The target was an LprI family lysozyme inhibitor protein from Photobacterium.

Target sequence: MTSTDHLTQTEMNQMASDSYNRSLSKMNEIYSQLMNKLDNDQTEAYGSAQSKWIEYIEAHARSVANMYKGGSIYPLIYYSELETLVFERTARLQSELDELENIGLP

Starting antibody Fv, with the heavy chain (HC) and light chain (LC) each numbered sequentially: VH: QVQLVQSGAEVKKPGSSVKVSCKASGGSSSIPALSWVRQAPGQGLEWMGGILPIYDFANYAQKFQGRVTITADESTSTAYMELSSLRSEDTAVYYCARGDLSFSTHLRSIFRNFDIWGQGTTVTVSS VL: QSALTQPASVSASPGQSITISCTGTSSDVGRAYPVSWYQQHPGKAPKLLIFDTDERPSGVSHRFSGSKSGNTASLTISGLQAEDEADYYCASYAGSGRSVFGTGTKVTVL

All structures and outcomes described here were computational predictions, and none was tested experimentally.

## Trial 1: HC R108L

HC R108, in CDR-H3, lay against target S80 and formed a salt bridge with target E83. When it was replaced with leucine, the estimated affinity was higher than that of the starting design. The leucine kept the contact with S80 but gave up E83, while LC A32 came to rest on target F87. The salt bridge was evidently dispensable, perhaps because a compact nonpolar side chain cost less to bury here than a long, charged one. This variant became the template, the best design so far, on which the next trial was built.

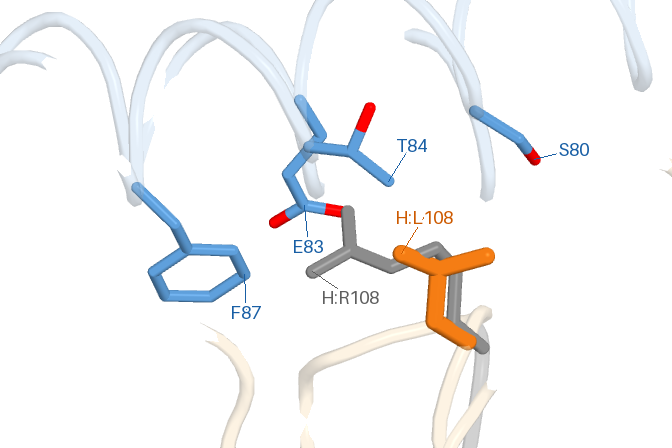
HC R108L is shown beside target S80, E83, T84 and F87, with the old side chain in gray, the new one in orange and the target's residues in blue. Each close-up shows one of several predicted models, with close polar atoms joined by dashes; the text goes by what most predictions agree on, which may be fewer bonds.

## Trial 2: HC L107F

The neighboring HC L107 touched target A16 and L76, and its backbone formed a hydrogen bond with target S19. Its replacement with phenylalanine was predicted to give stronger binding than the template. The ring preserved these interactions and also reached target M12 and M15, which the leucine had touched in the starting design but not in the template. HC P32 gained contact with M12, whereas HC H106 lost its hydrogen bond to target E83. The larger side chain probably filled this hydrophobic patch more completely, as flexible methionines fit well around aromatic rings. The replacement was carried forward.

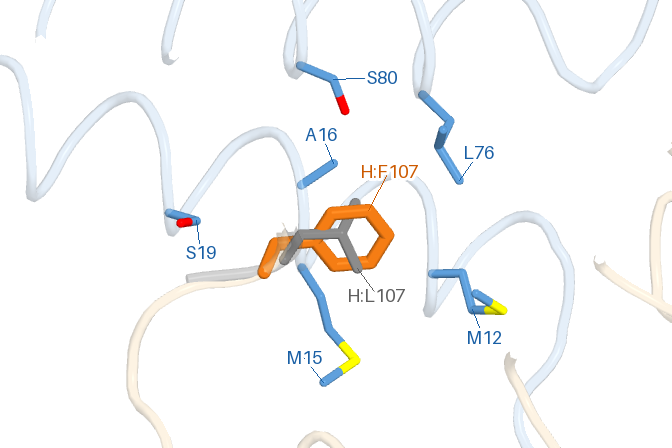
HC L107F is shown among target M12, M15, A16, S19, L76 and S80.

## Trial 3: LC V29Y

LC V29, in CDR-L1, had no consistent contact with the target and was replaced with tyrosine. In the modelled complex, this change was neutral for affinity. The tyrosine extended to target L85 and E88, but these contacts at the margin of the site may have been too exposed to contribute much. The template was retained.

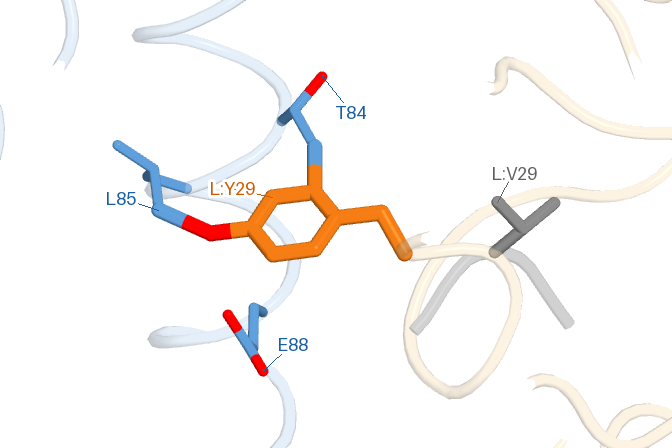
LC V29Y is shown with target T84, L85 and E88.

## Trial 4: HC S30N and LC G97L

This trial combined HC S30N in CDR-H1 with LC G97L in CDR-L3. The serine had formed a hydrogen bond with target D5 through the two backbones, and the glycine had made no lasting contact. According to the prediction, binding probably improved.

HC N30 settled against target H6 and L7 and formed a hydrogen bond with the backbone of L7. LC L97 met target L76 and I77, extending the nonpolar surface covered by the antibody. Either the new polar contact or the added hydrophobic burial could have accounted for the gain, and this trial could not separate them. Both replacements entered the template.

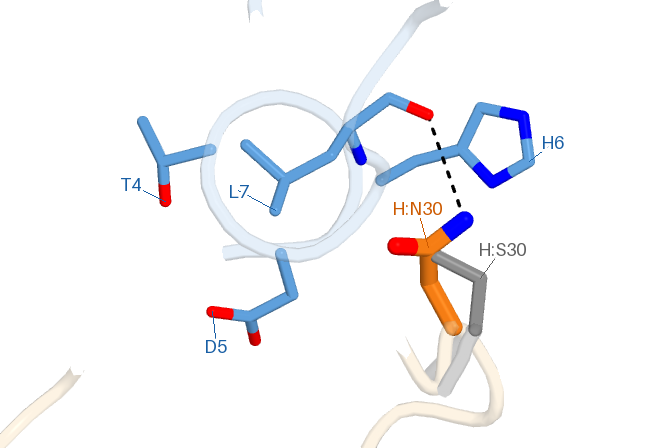
HC S30N is shown beside target T4, D5, H6 and L7.

## Trial 5: LC V29Y

LC V29, still without a stable target contact, was again replaced with tyrosine, now in the updated template. The model indicated that this likely had no effect on binding. This time the tyrosine did not engage the target consistently, supporting the view that its earlier contacts were incidental. Valine was kept.

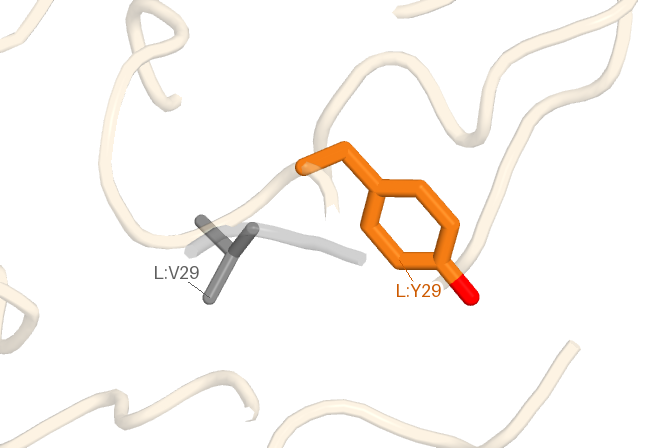
LC V29Y is shown with no target residue near enough to be drawn.

## Trial 6: HC L108P

HC L108, which rested on target S80, was replaced with proline. The model expected diminished binding. The proline touched target E83 instead of S80, and HC L52 lost contact with target L76. HC N30 also shifted, exchanging its hydrogen bond to the backbone of target L7 for bonds to the backbones of T4 and D5. Proline restricts the main chain and lacks an amide hydrogen, so it may have distorted CDR-H3 and altered how the whole antibody sat. Leucine remained in the template.

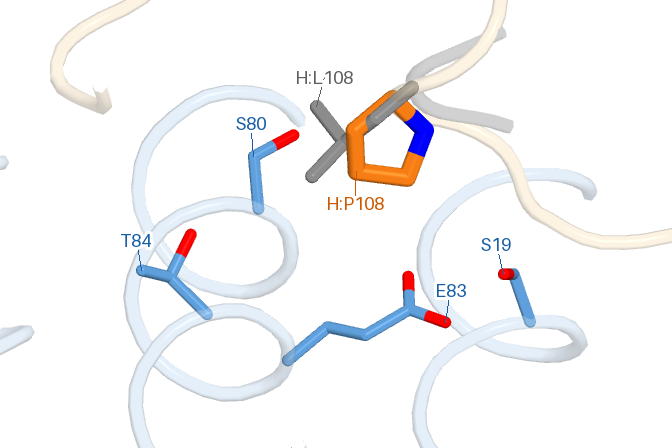
HC L108P is shown with target S19, S80, E83 and T84.

## Trial 7: HC H106F

HC H106, in CDR-H3, lay against target F87 and was replaced with phenylalanine. The variant's estimated affinity was close to that of the template. The new ring likewise lay against F87, and further contacts appeared between HC S28 and the backbone of target T4, HC P32 and target L7, and HC T105 and target R22. Either ring seemed adequate beside F87, and the additional contacts brought no evident benefit. The replacement was not adopted.

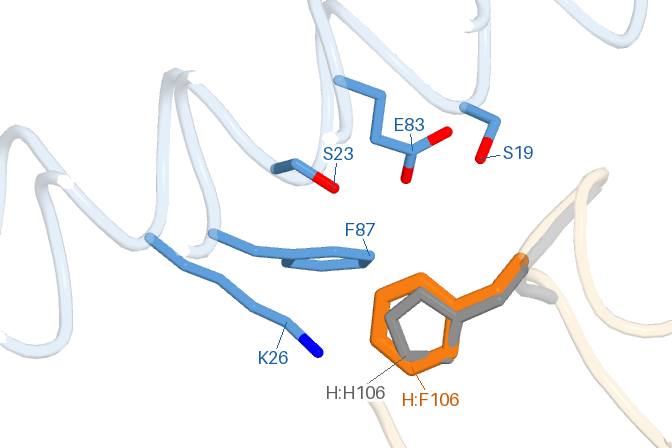
HC H106F is shown with target S19, S23, K26, E83 and F87.

## Trial 8: HC F57Q

HC F57, in CDR-H2, covered target Y68 and I73. With glutamine in its place, predicted binding was on par with the template. The glutamine retained I73 but not Y68, and LC L97 lost contact with target L76. The tolerance of a polar side chain suggested that the aromatic contact with Y68 contributed little. The template stayed as it was.

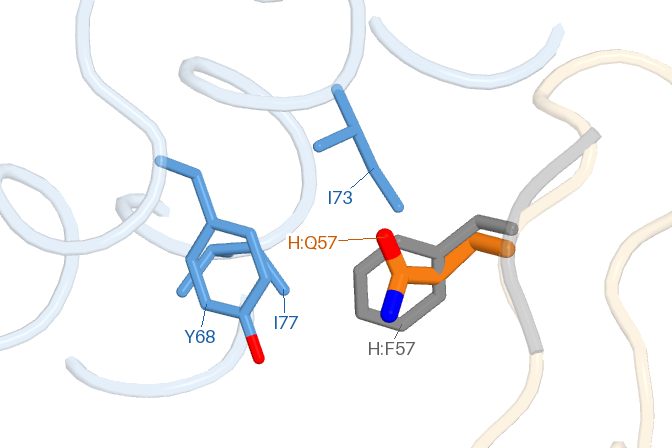
HC F57Q is shown with target Y68, I73 and I77.

## Trial 9: HC Y55H and HC T105E

HC Y55H in CDR-H2 was paired with HC T105E in CDR-H3. The tyrosine had nestled among target Q9, M12, N13, S72, I73 and L76, forming hydrogen bonds with N13 and the backbone of Q9. The threonine had formed a hydrogen bond with target R22 through its own backbone. Together, the replacements were computed to be neutral for affinity.

The histidine kept much of the tyrosine's environment, including the bond to N13, but lost L76 and the bond to Q9. The glutamate preserved the backbone bond, lay along R22 and formed a salt bridge with target K26, while HC F57 reached target I77. Each replacement may have been harmless, or a gain from one may have offset a loss from the other. Neither was carried forward.

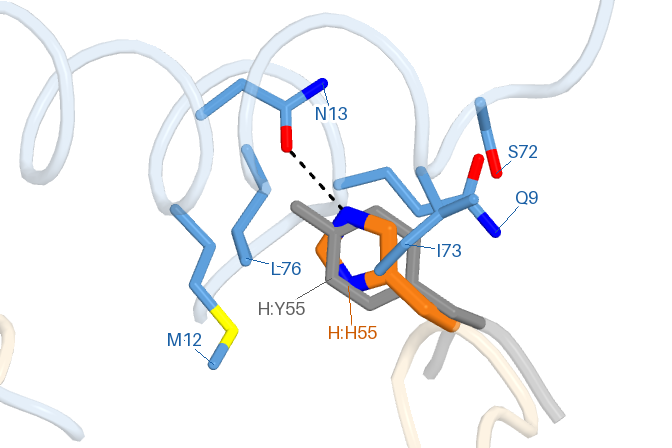
HC Y55H is shown among target Q9, M12, N13, S72, I73 and L76.

## Trial 10: LC R31Y

LC R31, in CDR-L1, only grazed target A91 and was replaced with tyrosine. Modelled binding probably remained unchanged. The tyrosine made fuller contact with A91, and HC P32 reached target L7. An alanine at the edge of the site presumably offered too little surface to reward a large ring. Arginine was kept.

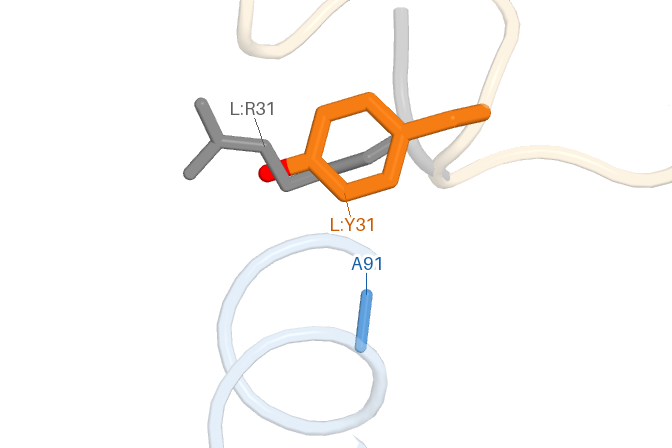
LC R31Y is shown beside target A91.

## Trial 11: HC N30S and HC F103L

HC N30, which touched target H6 and L7 and bonded to the L7 backbone, was returned to serine. At the same time HC F103, a CDR-H3 residue with no persistent target contact, was replaced with leucine. The model suggested that the pair likely had no effect on binding.

The serine merely brushed target T4 and D5, and the leucine stayed clear of the target. Losing the asparagine's contacts at no apparent cost hinted that LC G97L had mattered more in trial 4, although the accompanying HC F103L left this uncertain. The template was unchanged.

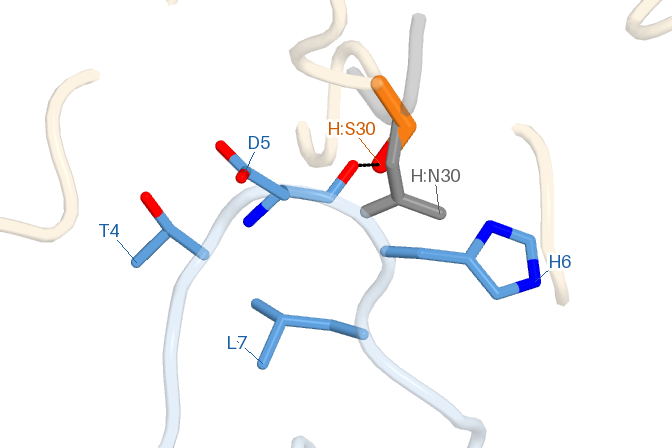
HC N30S is shown with target T4, D5, H6 and L7.

## Trial 12: HC Y55R

HC Y55, with its ring among target Q9, M12, N13, S72, I73 and L76, was next replaced with arginine alone. The model expected greatly diminished binding. The arginine kept the hydrogen bonds to N13 and the Q9 backbone and added another to the S72 backbone, yet it no longer touched M12. HC P32 also lost M12, and both HC L52 and LC L97 lost L76.

Hydrogen bonding was therefore apparently insufficient. Since histidine had been tolerated alongside HC T105E, this pocket seemed to suit a flat, largely uncharged ring, whereas a flexible, charged side chain loosened the surrounding hydrophobic contacts. Tyrosine was retained.

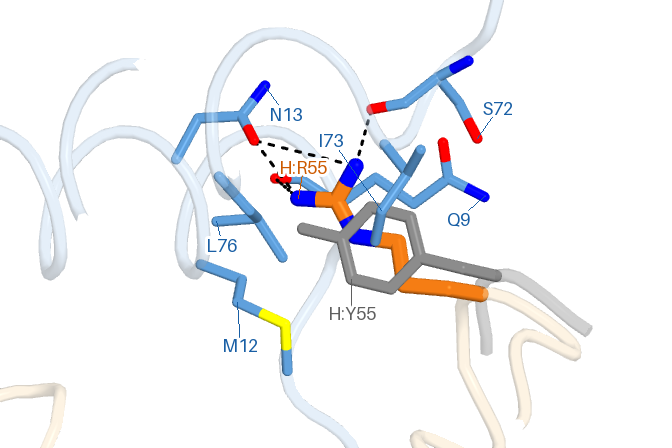
HC Y55R is shown among target Q9, M12, N13, S72, I73 and L76.

## Trial 13: HC Y55R and HC L108A

HC Y55R was then combined with HC L108A, removing both the ring beside target M12 and L76 and the leucine on target S80. The estimated affinity was far lower than that of the template.

The arginine behaved as before, and the same neighboring contacts with M12 and L76 disappeared. The alanine scarcely reached target E83. New hydrogen bonds, from HC N30 to the backbone of target D5 and from LC Y33 to target T84, did not compensate. Because HC Y55R had caused a large predicted loss on its own, the alanine's effect could not be judged. Both replacements were discarded.

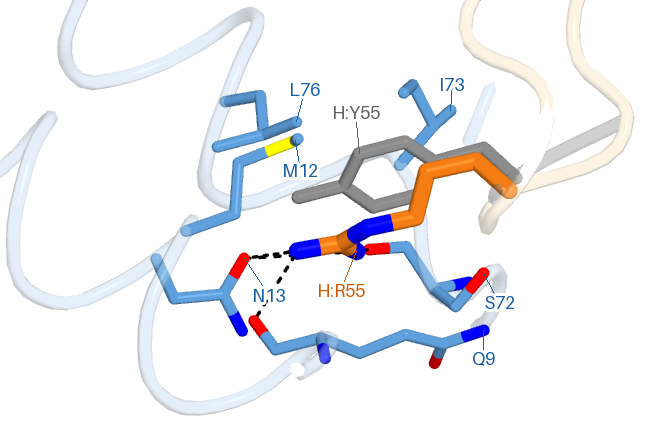
HC Y55R, here made together with HC L108A, is shown with target Q9, M12, N13, S72, I73 and L76.

## Trial 14: HC L52P

HC L52, in CDR-H2, rested on target L76 and was replaced with proline. The variant was predicted to bind much more weakly than the template. The proline made no sustained contact, and the losses spread: HC I54 left target T8, HC P32 left target M12, and HC N30 lost its bond to target L7. HC H106 regained its hydrogen bond to target E83. Besides removing a hydrophobic contact, proline may have reshaped the loop that presented HC I54 and HC Y55. Leucine was kept.

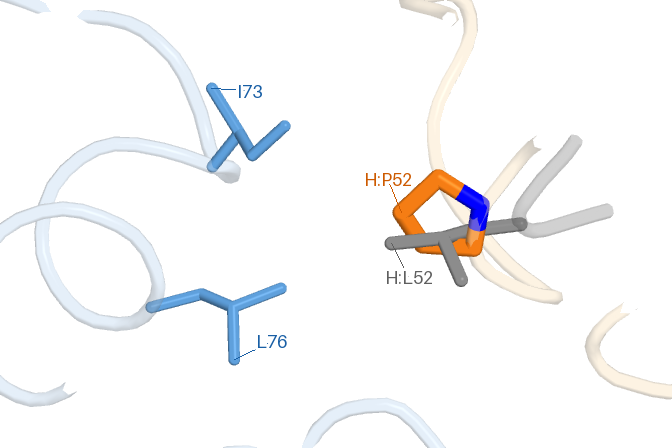
HC L52P is shown with target I73 and L76.

## Trial 15: LC S26R

LC S26, in CDR-L1, did not regularly touch the target and was replaced with arginine. In the computed complex, the change was neutral for affinity. The arginine also found no stable partner, probably because this position lay too far from the target. The template was retained.

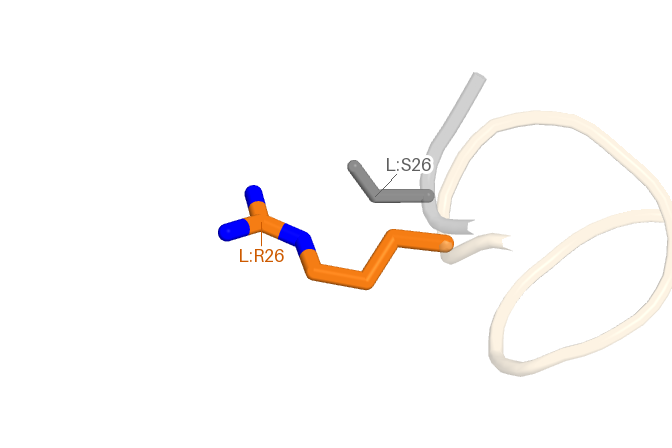
LC S26R is shown with no target residue within drawing range.

## The resulting design

The best design was the template established in trial 4, carrying HC S30N, HC L107F, HC R108L and LC G97L. Its predicted binding was far better than that of the starting design, although the modelled interface was only moderately confident.

Final sequence: VH: QVQLVQSGAEVKKPGSSVKVSCKASGGSSNIPALSWVRQAPGQGLEWMGGILPIYDFANYAQKFQGRVTITADESTSTAYMELSSLRSEDTAVYYCARGDLSFSTHFLSIFRNFDIWGQGTTVTVSS VL: QSALTQPASVSASPGQSITISCTGTSSDVGRAYPVSWYQQHPGKAPKLLIFDTDERPSGVSHRFSGSKSGNTASLTISGLQAEDEADYYCASYAGSLRSVFGTGTKVTVL

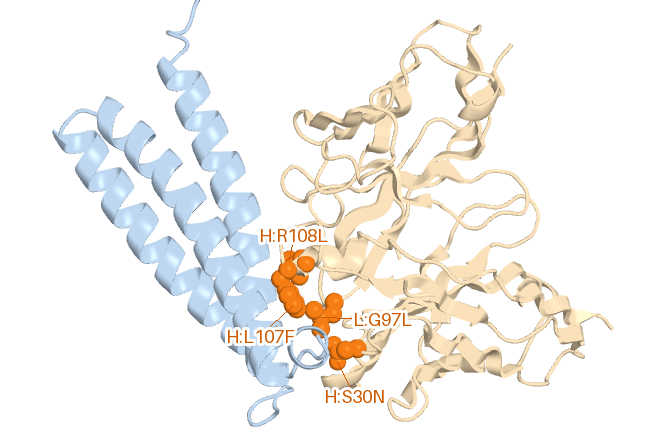
The whole final complex is shown with the target in pale blue, the binder in pale orange and the side chains that differ from the start as orange spheres.

## What the predictions favored

The predictions favored close, largely nonpolar coverage of the helical surface around target M12, M15, A16, I73, L76 and I77. They preferred phenylalanine to leucine at HC 107, and leucine to arginine or proline at HC 108, beside target S80. They supported leucine at HC 52 against L76, and a ring at HC 55, where tyrosine also formed hydrogen bonds with target Q9 and N13. Leucine at LC 97 and asparagine at HC 30 were favored as a pair, with indirect evidence pointing more to the leucine.

The margins appeared more permissive. Histidine or phenylalanine served at HC 106 against target F87, glutamine was tolerated at HC 57, and larger side chains at LC 26, 29 and 31 brought no predicted gain. Salt bridges and extra hydrogen bonds were poor guides to improvement. The changes to avoid were arginine at HC 55 and proline at HC 52 or HC 108, each of which cost contacts with target L76 and weakened predicted binding.